The target is a spore coat protein from Bacillota.

Target sequence: MLTDQERMNNALKEMLFNEDLMAKKYAAMAQQITDPKIKTMIQNMEQTTRNHYGALSQKMGALGIV

Starting antibody Fv, with each chain numbered sequentially: VH: QVQLLQSGAELVRPGASVTLSCKASGYTFTYHPIHWVKQTPVRGLDWIGAFFPDSPNPASNQKVKGRAILTADKSSSTAYMELRSLTSEDSAVYYCTRRNIMDFSDVWGTGTTVTVSS VL: DVLMTQTPLSLPVSLGGQASISCRSSQSLVGSRGNLFLEWYLQKPGQSPKLLIYKASDRFSGVPDRFSGSGSGTDFTLKISRVETEDLGVYYCFQTFMKHRTFGGGTKLEIK

Predicted starting complex, target first:
Amino acid sequence: MLTDQERMNNALKEMLFNEDLMAKKYAAMAQQITDPKIKTMIQNMEQTTRNHYGALSQKMGALGIV
Amino acid sequence: QVQLLQSGAELVRPGASVTLSCKASGYTFTYHPIHWVKQTPVRGLDWIGAFFPDSPNPASNQKVKGRAILTADKSSSTAYMELRSLTSEDSAVYYCTRRNIMDFSDVWGTGTTVTVSS
Amino acid sequence: DVLMTQTPLSLPVSLGGQASISCRSSQSLVGSRGNLFLEWYLQKPGQSPKLLIYKASDRFSGVPDRFSGSGSGTDFTLKISRVETEDLGVYYCFQTFMKHRTFGGGTKLEIK
């Protein structure tokens, strides 16, 4: 049985899983695109998503959430 | 290249303490928690605890009952586990492992063998 | 604590054969958004453990597609097709649903 803190911690981890999924989707889309301008735009979206993931993970670490 | 370099083998007496080190390189040390895992032939892998280098709030296995103290030195990118009040049950190989930001263990140290004998 | 029960404890297999390893948890490992908090590790003789599968079914980078994970809730399976000598070792499931993580007892894959 989860405590309230454990439920919140798992919810935050599932948000990270969602950010990871989105980053993978952007990477897959970029792989299929040949127009260099559009490809670069999608690659930038992937990087922004990965940066958000990193920032959230770091804040979870500051809160002691492992 | 991400690496976790663990300290060398330890031979210690019952009742003593030992401190194991795990030096990280090739990534931002504060972005990932370090977990510690014990291995014996009988029980296999057994999770001990975890410590996020920027946090004072470790998670640990109830079986260690406060005998494991997890710390880190951010300036040297080194994680530590101090095991106190050693018994023969503590003889094992101890691994440190990094949990990726996707929350799985993608890098493992080579292990430190601790032998507790009188 | 979440009890993780692996079967079998020892699994002899012919080279090129198939292997199936079961992991059962004492409670559901499904998060509120449907993600599965279950991982599989392989420890080859003389080596540190290595990640194979995370989120129950996602292969880690570099893991051949002959490794597949499946299951949900409390029942999880790792399948290995076309077993090679490099696959020998001890396989562990690992739950991260609870703060206090637990491994299964391990399954030793060995050649008949």
């Amino acid at each position: 049985m989860l405590t309230d803190q454990e439920r919140m911690n798992n919810a935050l981890k599932e948000m990270l899983f969602n950010e990871d999924l989105m980053a993978k989707k952007y990477a897959a889309m970029a792989q299929q695109i040949t127009d260099p301008k559009i490809k670069t735009m999608i690659q930038n979206m992937e990087q922004t998503t990965r940066n958000h993931y990193g920032a959230l993970s770091q804040k979870m670490g500051a809160l002691g959430i492992v | 290249q991400v690496q976790l370099l663990q300290s060398g083998a330890e031979l210690v007496r019952p009742g003593a303490s030992v401190t194991l080190s795990c030096k990280a390189s090739g990534y931002t040390f504060t972005y990932h928690p370090i977990h510690w895992v014990k291995q014996t032939p009988v029980r296999g892998l057994d999770w001990i605890g975890a410590f996020f280098p920027d946090s004072p709030n470790p998670a640990s296995n109830q079986k260690v009952k406060g005998r494991a103290i997890l710390t880190a030195d951010k300036s040297s990118s080194t994680a530590y586990m101090e095991l106190r009040s050693l018994t023969s049950e503590d003889s094992a190989v101890y691994y440190c492992t990094r949990r990726n930001i996707m929350d799985f263990s993608d890098v493992w140290g080579t292990g430190t063998t601790v032998t507790v004998s009188s | 604590d979440v009890l993780m029960t692996q079967t079998p404890l020892s699994l002899p297999v012919s080279l090129g054969g198939q292997a199936s390893i079961s992991c059962r948890s004492s409670q559901s490992l499904v998060g509120s958004r449907g993600n599965l908090f279950l991982e599989w590790y392989l420890q080859k003789p003389g080596q540190s453990p290595k990640l194979l599968i995370y989120k129950a079914s996602d292969r880690f980078s570099g893991v051949p597609d002959r490794f597949s994970g499946s299951g949900s809730g409390t029942d999880f399976t790792l399948k290995i097709s076309r077993v090679e000598t490099e696959d020998l070792g001890v396989y562990y499931c690992f739950q991260t649903f609870m703060k206090h993580r637990t491994f299964g007892g391990g399954t030793k894959l060995e050649i008949k």

All structures and binding effects described here come from computed models of the complex, not from measurements.

## Step 1: VH 102

The substitution is M to P at position 102 of VH, in CDR-H3. The methionine rests against target D20 and Y53, and its backbone hydrogen bonds to Y53.

The change is predicted to strengthen binding, and this variant becomes the parent sequence. Proline lies against target K13, L16 and F17, although VL N35 loses a hydrogen bond to target E14 and VL F37 leaves target F17. The compact ring may suit this helical surface while stiffening the loop.

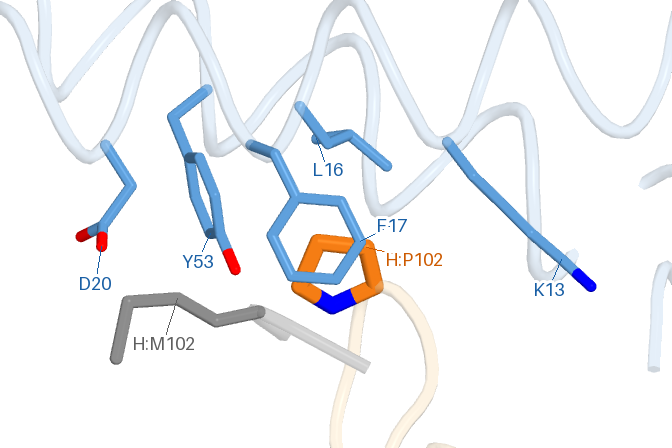
VH M to P at position 102, with the old side chain gray, the new one orange, and target K13, L16, F17, D20 and Y53 blue. Only one of the repeated predictions is pictured each time, with dashes for its possible hydrogen bonds; the text follows the consensus of the predictions, so the two can differ.

## Step 2: VH 104 and VL 55

F to T at position 104 of VH is paired with K to M at position 55 of VL. Both original residues touch target F17.

Together they are predicted to weaken binding, so the parent sequence stays. VL M55 still reaches target F17, but VH T104 has no stable contact. Despite gains elsewhere, backbone hydrogen bonds from VH I101 to target Y53 and VL K99 to target E6 disappear. These losses may matter, but neither substitution can be blamed alone.

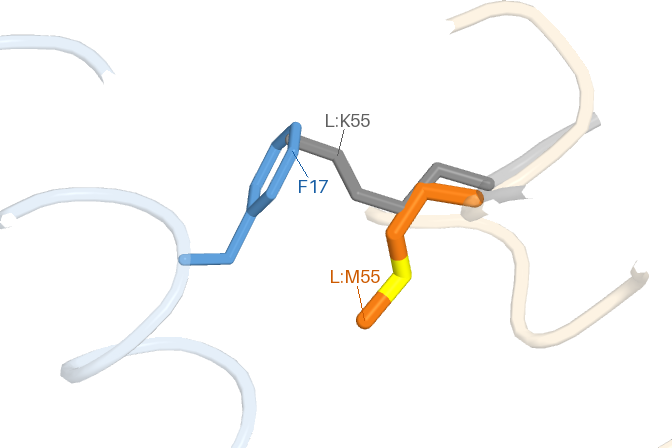
VL K to M at position 55, beside target F17.

## Step 3: VL 33 and 98

VL receives R to A at position 33 and M to T at position 98. The arginine, in CDR-L1, contacts target E14 and M15; the methionine, in CDR-L3, contacts target L2.

Predicted binding is essentially unchanged, and neither is kept. Alanine loses target M15 but preserves the packing and backbone hydrogen bond with E14, while threonine only grazes target L2 and E6. Neither long side chain appears essential.

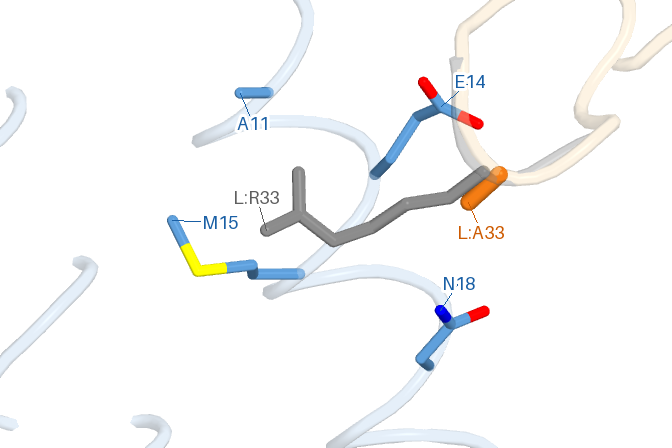
VL R to A at position 33, with target A11, E14, M15 and N18.

## Step 4: VL 32 and 35

This step combines S to D at position 32 and N to Y at position 35 of VL. Both original residues make backbone hydrogen bonds to target E14, which the asparagine also lies against.

The complex is predicted to be about as stable, and the parent sequence stands. The backbone bonds survive, and tyrosine adds contact with target F17. A loop that grips through its main chain can plausibly accept quite different side chains.

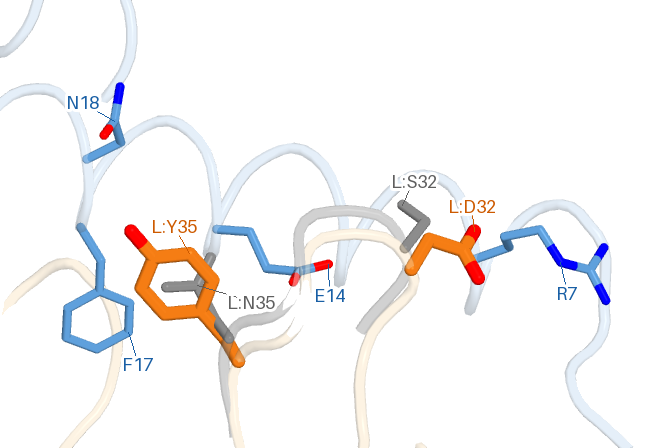
VL S to D at position 32 and N to Y at position 35, with target R7, E14, F17 and N18.

## Step 5: VH 59 and 104

In VH, A to S at position 59 accompanies F to T at position 104. The alanine brushes target V66, and the phenylalanine meets target F17.

Little change in binding is predicted, and the pair is dropped. Neither new residue holds a contact, but VL F37 returns to target F17, perhaps compensating for the missing ring. Threonine at VH 104 is therefore not always costly in the models.

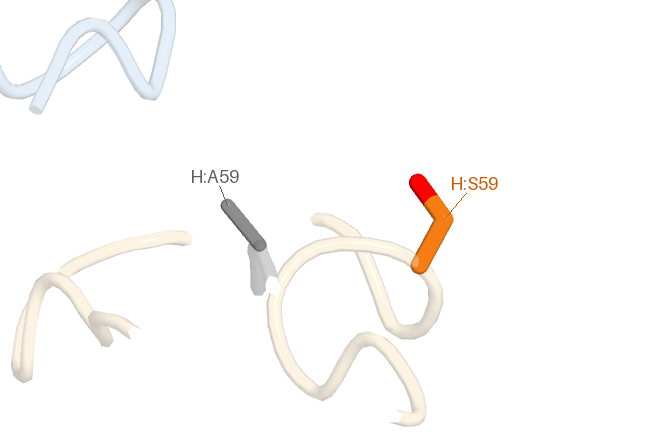
VH A to S at position 59, with the old binder overlaid on the new pose and no target residue near enough to draw.

## Step 6: VH 102 and 104

The substitutions are P to L at position 102 and F to G at position 104 of VH. Proline contacts target K13, L16 and F17, sharing F17 with the phenylalanine.

The pair is predicted to destabilize the complex and is discarded. Leucine touches target F17 and D20, while glycine makes no lasting contact. VH D103 loses its salt bridge to target K13, and VH I101 its bond to target Y53. Removing proline and adding glycine both free the backbone, which may loosen CDR-H3.

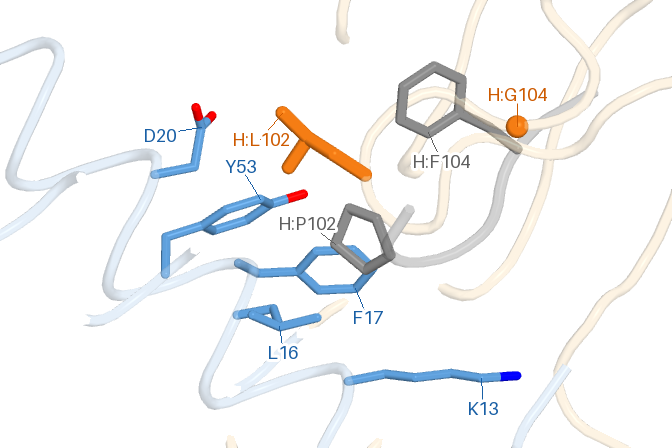
VH P to L at position 102 and F to G at position 104, with target K13, L16, F17, D20 and Y53.

## Step 7: VL 97 and 98

VL takes F to I at position 97 and M to T at position 98. Both original side chains lean on target L2, and the phenylalanine's backbone bonds to target N10.

This combination is predicted to stabilize the complex, and both substitutions enter the parent sequence. Isoleucine keeps the phenylalanine's contacts, whereas threonine only skims target L2 and E6. The contacts do not explain the gain, and neither substitution is tested alone.

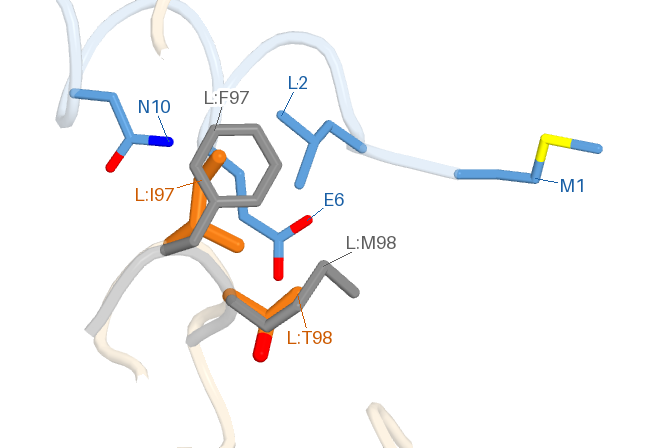
VL F to I at position 97 and M to T at position 98, with target M1, L2, E6 and N10.

## Step 8: VH 50 and VL 37

A to V at position 50 of VH comes with F to Y at position 37 of VL. The alanine touches target V66, and the phenylalanine sits against target N10, K13 and E14.

Binding is predicted to weaken sharply, and the parent sequence is retained. The model finds no reliable binding arrangement, so new contacts cannot be assigned. Both substitutions add bulk at the interface, making crowding at either site a possible cause.

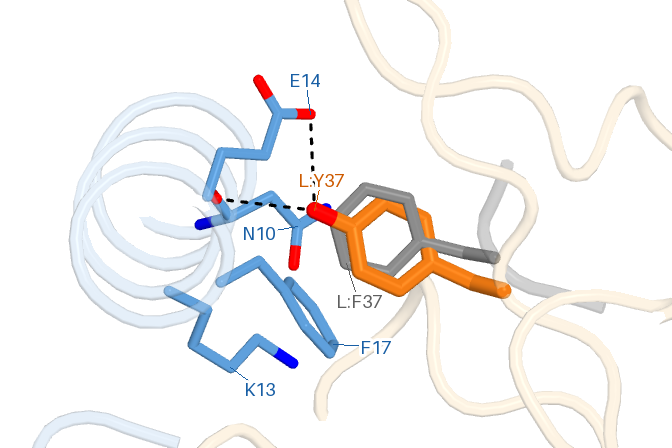
VL F to Y at position 37, with target N10, K13, E14 and F17.

## Step 9: VH 101 and VL 96

Here I to P at position 101 of VH joins T to D at position 96 of VL. The isoleucine contacts target Y53 and M60, with a backbone hydrogen bond to Y53. The threonine scarcely reaches target N10.

The substitutions are predicted to weaken binding and are not kept. Proline retains the hydrogen bond but loses the packing. VL D96 gains a backbone bond and a salt bridge to target K13, while VH D103 loses its own bridge. The lysine seems merely to change partners as hydrophobic contact is given up.

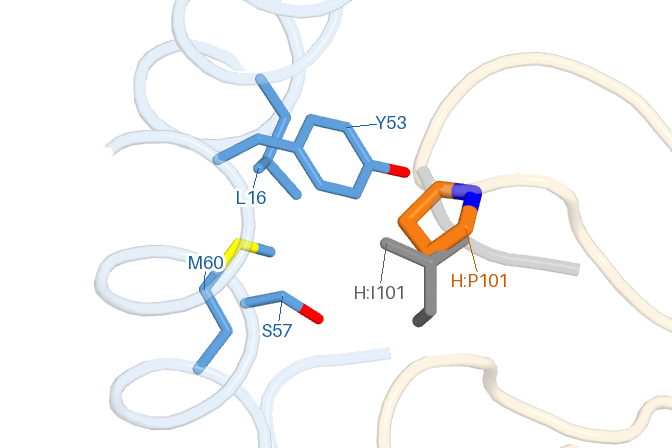
VH I to P at position 101, with target L16, Y53, S57 and M60.

## Step 10: VL 32 and 33

VL undergoes S to L at position 32 and R to T at position 33. Both original residues bond to target E14 through the backbone, and the arginine lies along target E14 and M15.

Predicted stability hardly moves, leaving the parent sequence in place. The backbone bonds persist, and threonine trades the arginine's packing for a further hydrogen bond to target E14. Again, the main chain seems to matter most here.

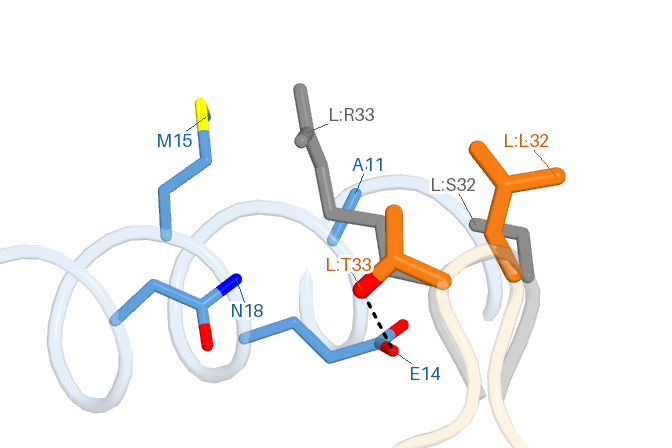
VL S to L at position 32 and R to T at position 33, with target A11, E14, M15 and N18.

## Step 11: VH 54 and VL 37

D to L at position 54 of VH is combined with F to H at position 37 of VL. The aspartate, in CDR-H2, has no consistent target contact; the phenylalanine touches target N10, K13 and E14.

The pair is predicted to strengthen binding and is carried forward. Leucine settles on target G61, and histidine contacts target N10 and E14, hydrogen bonding to the latter. VH F52 also reaches target M60, and VL S32 gains target A11 and the R7 backbone. Either nonpolar cover for the glycine or a polar partner for the glutamate could help; this step cannot separate them.

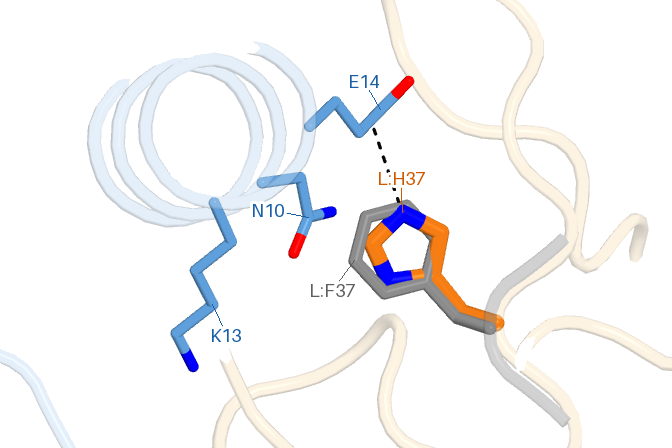
VL F to H at position 37, with target N10, K13 and E14.

## Step 12: VH 33

The only substitution is P to A at position 33 of VH, where the CDR-H1 proline meets target V66.

It is predicted to destabilize the complex, so proline stays. Alanine still touches target V66, but VH F52 loses target M60 and VH L54 loses target G61. Proline may help shape this part of the binding site, though the lost contacts need not be the cause.

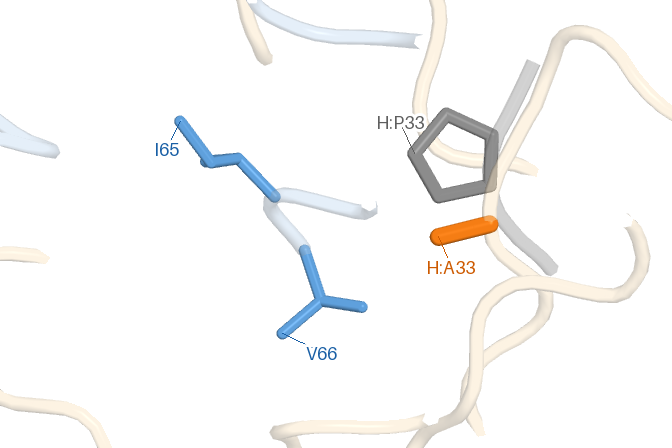
VH P to A at position 33, with target I65 and V66.

## Step 13: VL 35

This step makes N to H at position 35 of VL. The asparagine rests on target E14 and bonds to it through the backbone.

The predicted effect on binding is neutral, and asparagine is retained. Histidine keeps those interactions, adding contact with target F17 and a hydrogen bond to target N18. The VH contacts lost in step 12 vanish here too, so either the gains offset them or they count for little.

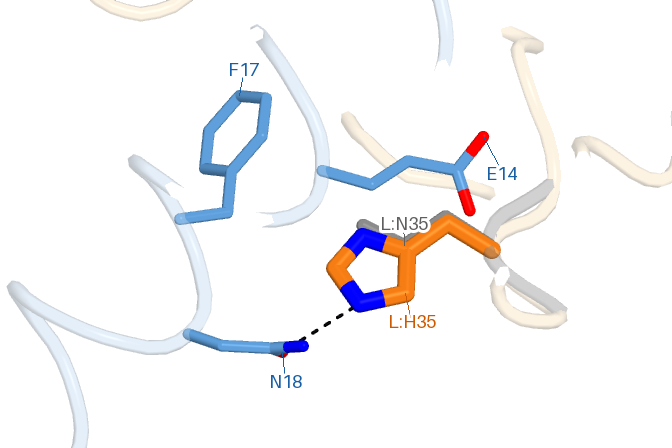
VL N to H at position 35, with target E14, F17 and N18.

## Step 14: VL 35 and 37

N to H at position 35 of VL now comes with H to F at position 37. Both parent residues contact and hydrogen bond to target E14, and VL H37 also touches target N10.

Weaker binding is predicted, and the pair is set aside. VL H35 adds target F17 but makes no bond to N18, and VL F37 cannot hydrogen bond to target E14 with its ring. VL S32 loses target R7 and A11, while VH contacts shift both ways. Since histidine at 35 alone is tolerated, the reversion or the combination is the likely cause.

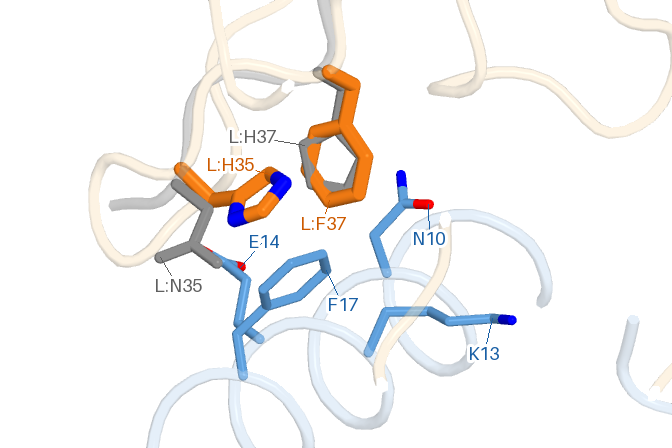
VL N to H at position 35 and H to F at position 37, with target N10, K13, E14 and F17.

## Step 15: VL 101

The substitution is R to G at position 101 of VL, in CDR-L3. The arginine hydrogen bonds to the backbone of target V66 and lies near the like charge of target K13.

This is predicted to destabilize the complex severely, and arginine remains. Glycine has no persistent contact with the target. Anchoring the target's last residue probably outweighs any charge repulsion, and glycine may also make the loop too flexible.

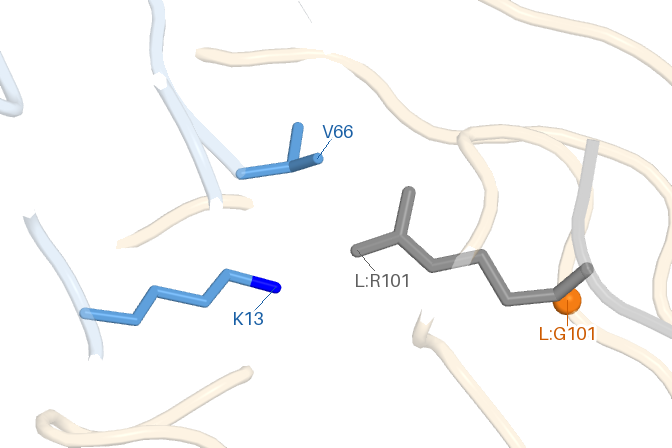
VL R to G at position 101, with target K13 and V66.

## Step 16: VL 37

H to F at position 37 of VL is made alone. The histidine touches target N10 and E14 and hydrogen bonds to E14.

Predicted binding stays about level, and the parent sequence keeps histidine. Phenylalanine preserves the packing without the bond, and the contacts gained by VH F52 and VL S32 in step 11 disappear. This suggests that VH L54 supplies much of that step's gain, and that the loss in step 14 arises from combining two individually tolerated substitutions.

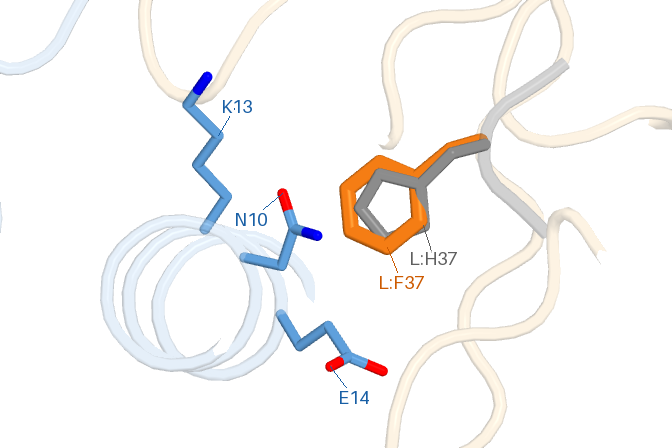
VL H to F at position 37, with target N10, K13 and E14.

## Step 17: VH 52 and VL 33

F to Q at position 52 of VH is paired with R to Y at position 33 of VL. The phenylalanine spans target M60, G61, G64, I65 and V66. The arginine contacts target A11, E14 and M15, with a backbone bond to E14.

No appreciable change in stability is predicted, and neither is adopted. Tyrosine reproduces the arginine's contacts. Glutamine keeps only target G61 and G64, while VH I101 gains packing against target Y53, which may compensate.

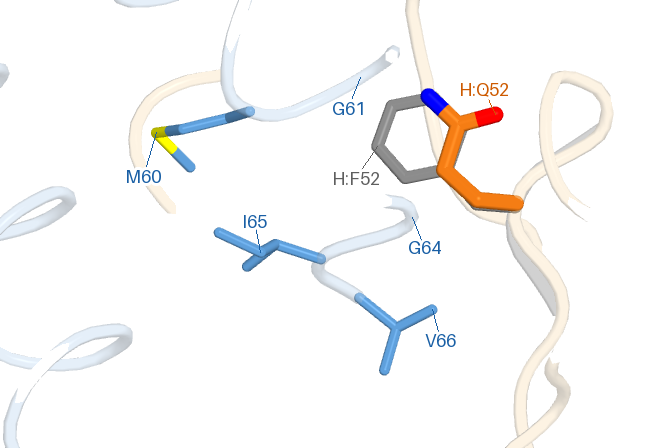
VH F to Q at position 52, with target M60, G61, G64, I65 and V66.

## What the predictions favor

The best design overall is the parent sequence from step 11: VH: QVQLLQSGAELVRPGASVTLSCKASGYTFTYHPIHWVKQTPVRGLDWIGAFFPLSPNPASNQKVKGRAILTADKSSSTAYMELRSLTSEDSAVYYCTRRNIPDFSDVWGTGTTVTVSS VL: DVLMTQTPLSLPVSLGGQASISCRSSQSLVGSRGNLHLEWYLQKPGQSPKLLIYKASDRFSGVPDRFSGSGSGTDFTLKISRVETEDLGVYYCFQTITKHRTFGGGTKLEIK

It carries VH P102 and L54 with VL H37, I97 and T98. It is predicted to bind far more strongly than the starting design, although confidence in the modelled interface is moderate.

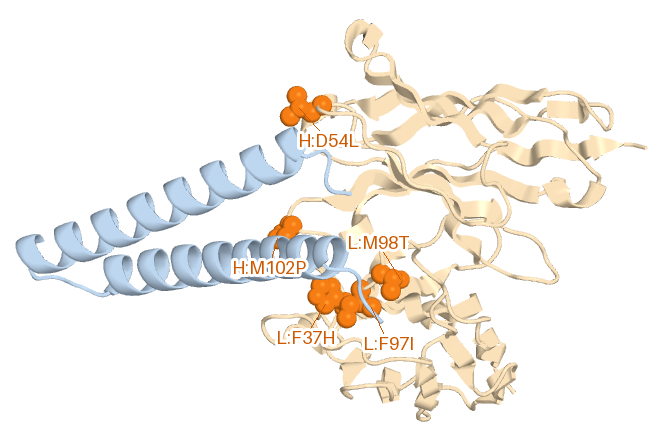
The final complex, with the target pale blue, the binder pale orange and side chains that differ from the start as orange spheres.

Along the target helix bearing K13, E14 and F17, the predictions favor a compact, rigid proline at VH 102 and an acidic partner for K13 at VH 103. VL 32 to 35 hold target E14 through the backbone and accept varied side chains. VL 37 accommodates histidine or phenylalanine when VL 35 remains asparagine. Near target L2, the branched pair VL I97 and T98 is preferred.

Toward the target's C terminus, the predictions favor arginine at VL 101 to bond with the V66 backbone, proline at VH 33 and, by inference, nonpolar leucine at VH 54 over target G61. VH I101 engages target Y53 and M60. The rings of VH F52 and F104 contribute packing, but each is replaceable in at least one pairing.

The models argue most strongly against replacing VL R101 with glycine and against enlarging VH 50 and VL 37 together. They also disfavor the paired substitutions that strip packing from CDR-H3 and break its salt bridge to target K13, even when a new salt bridge takes its place.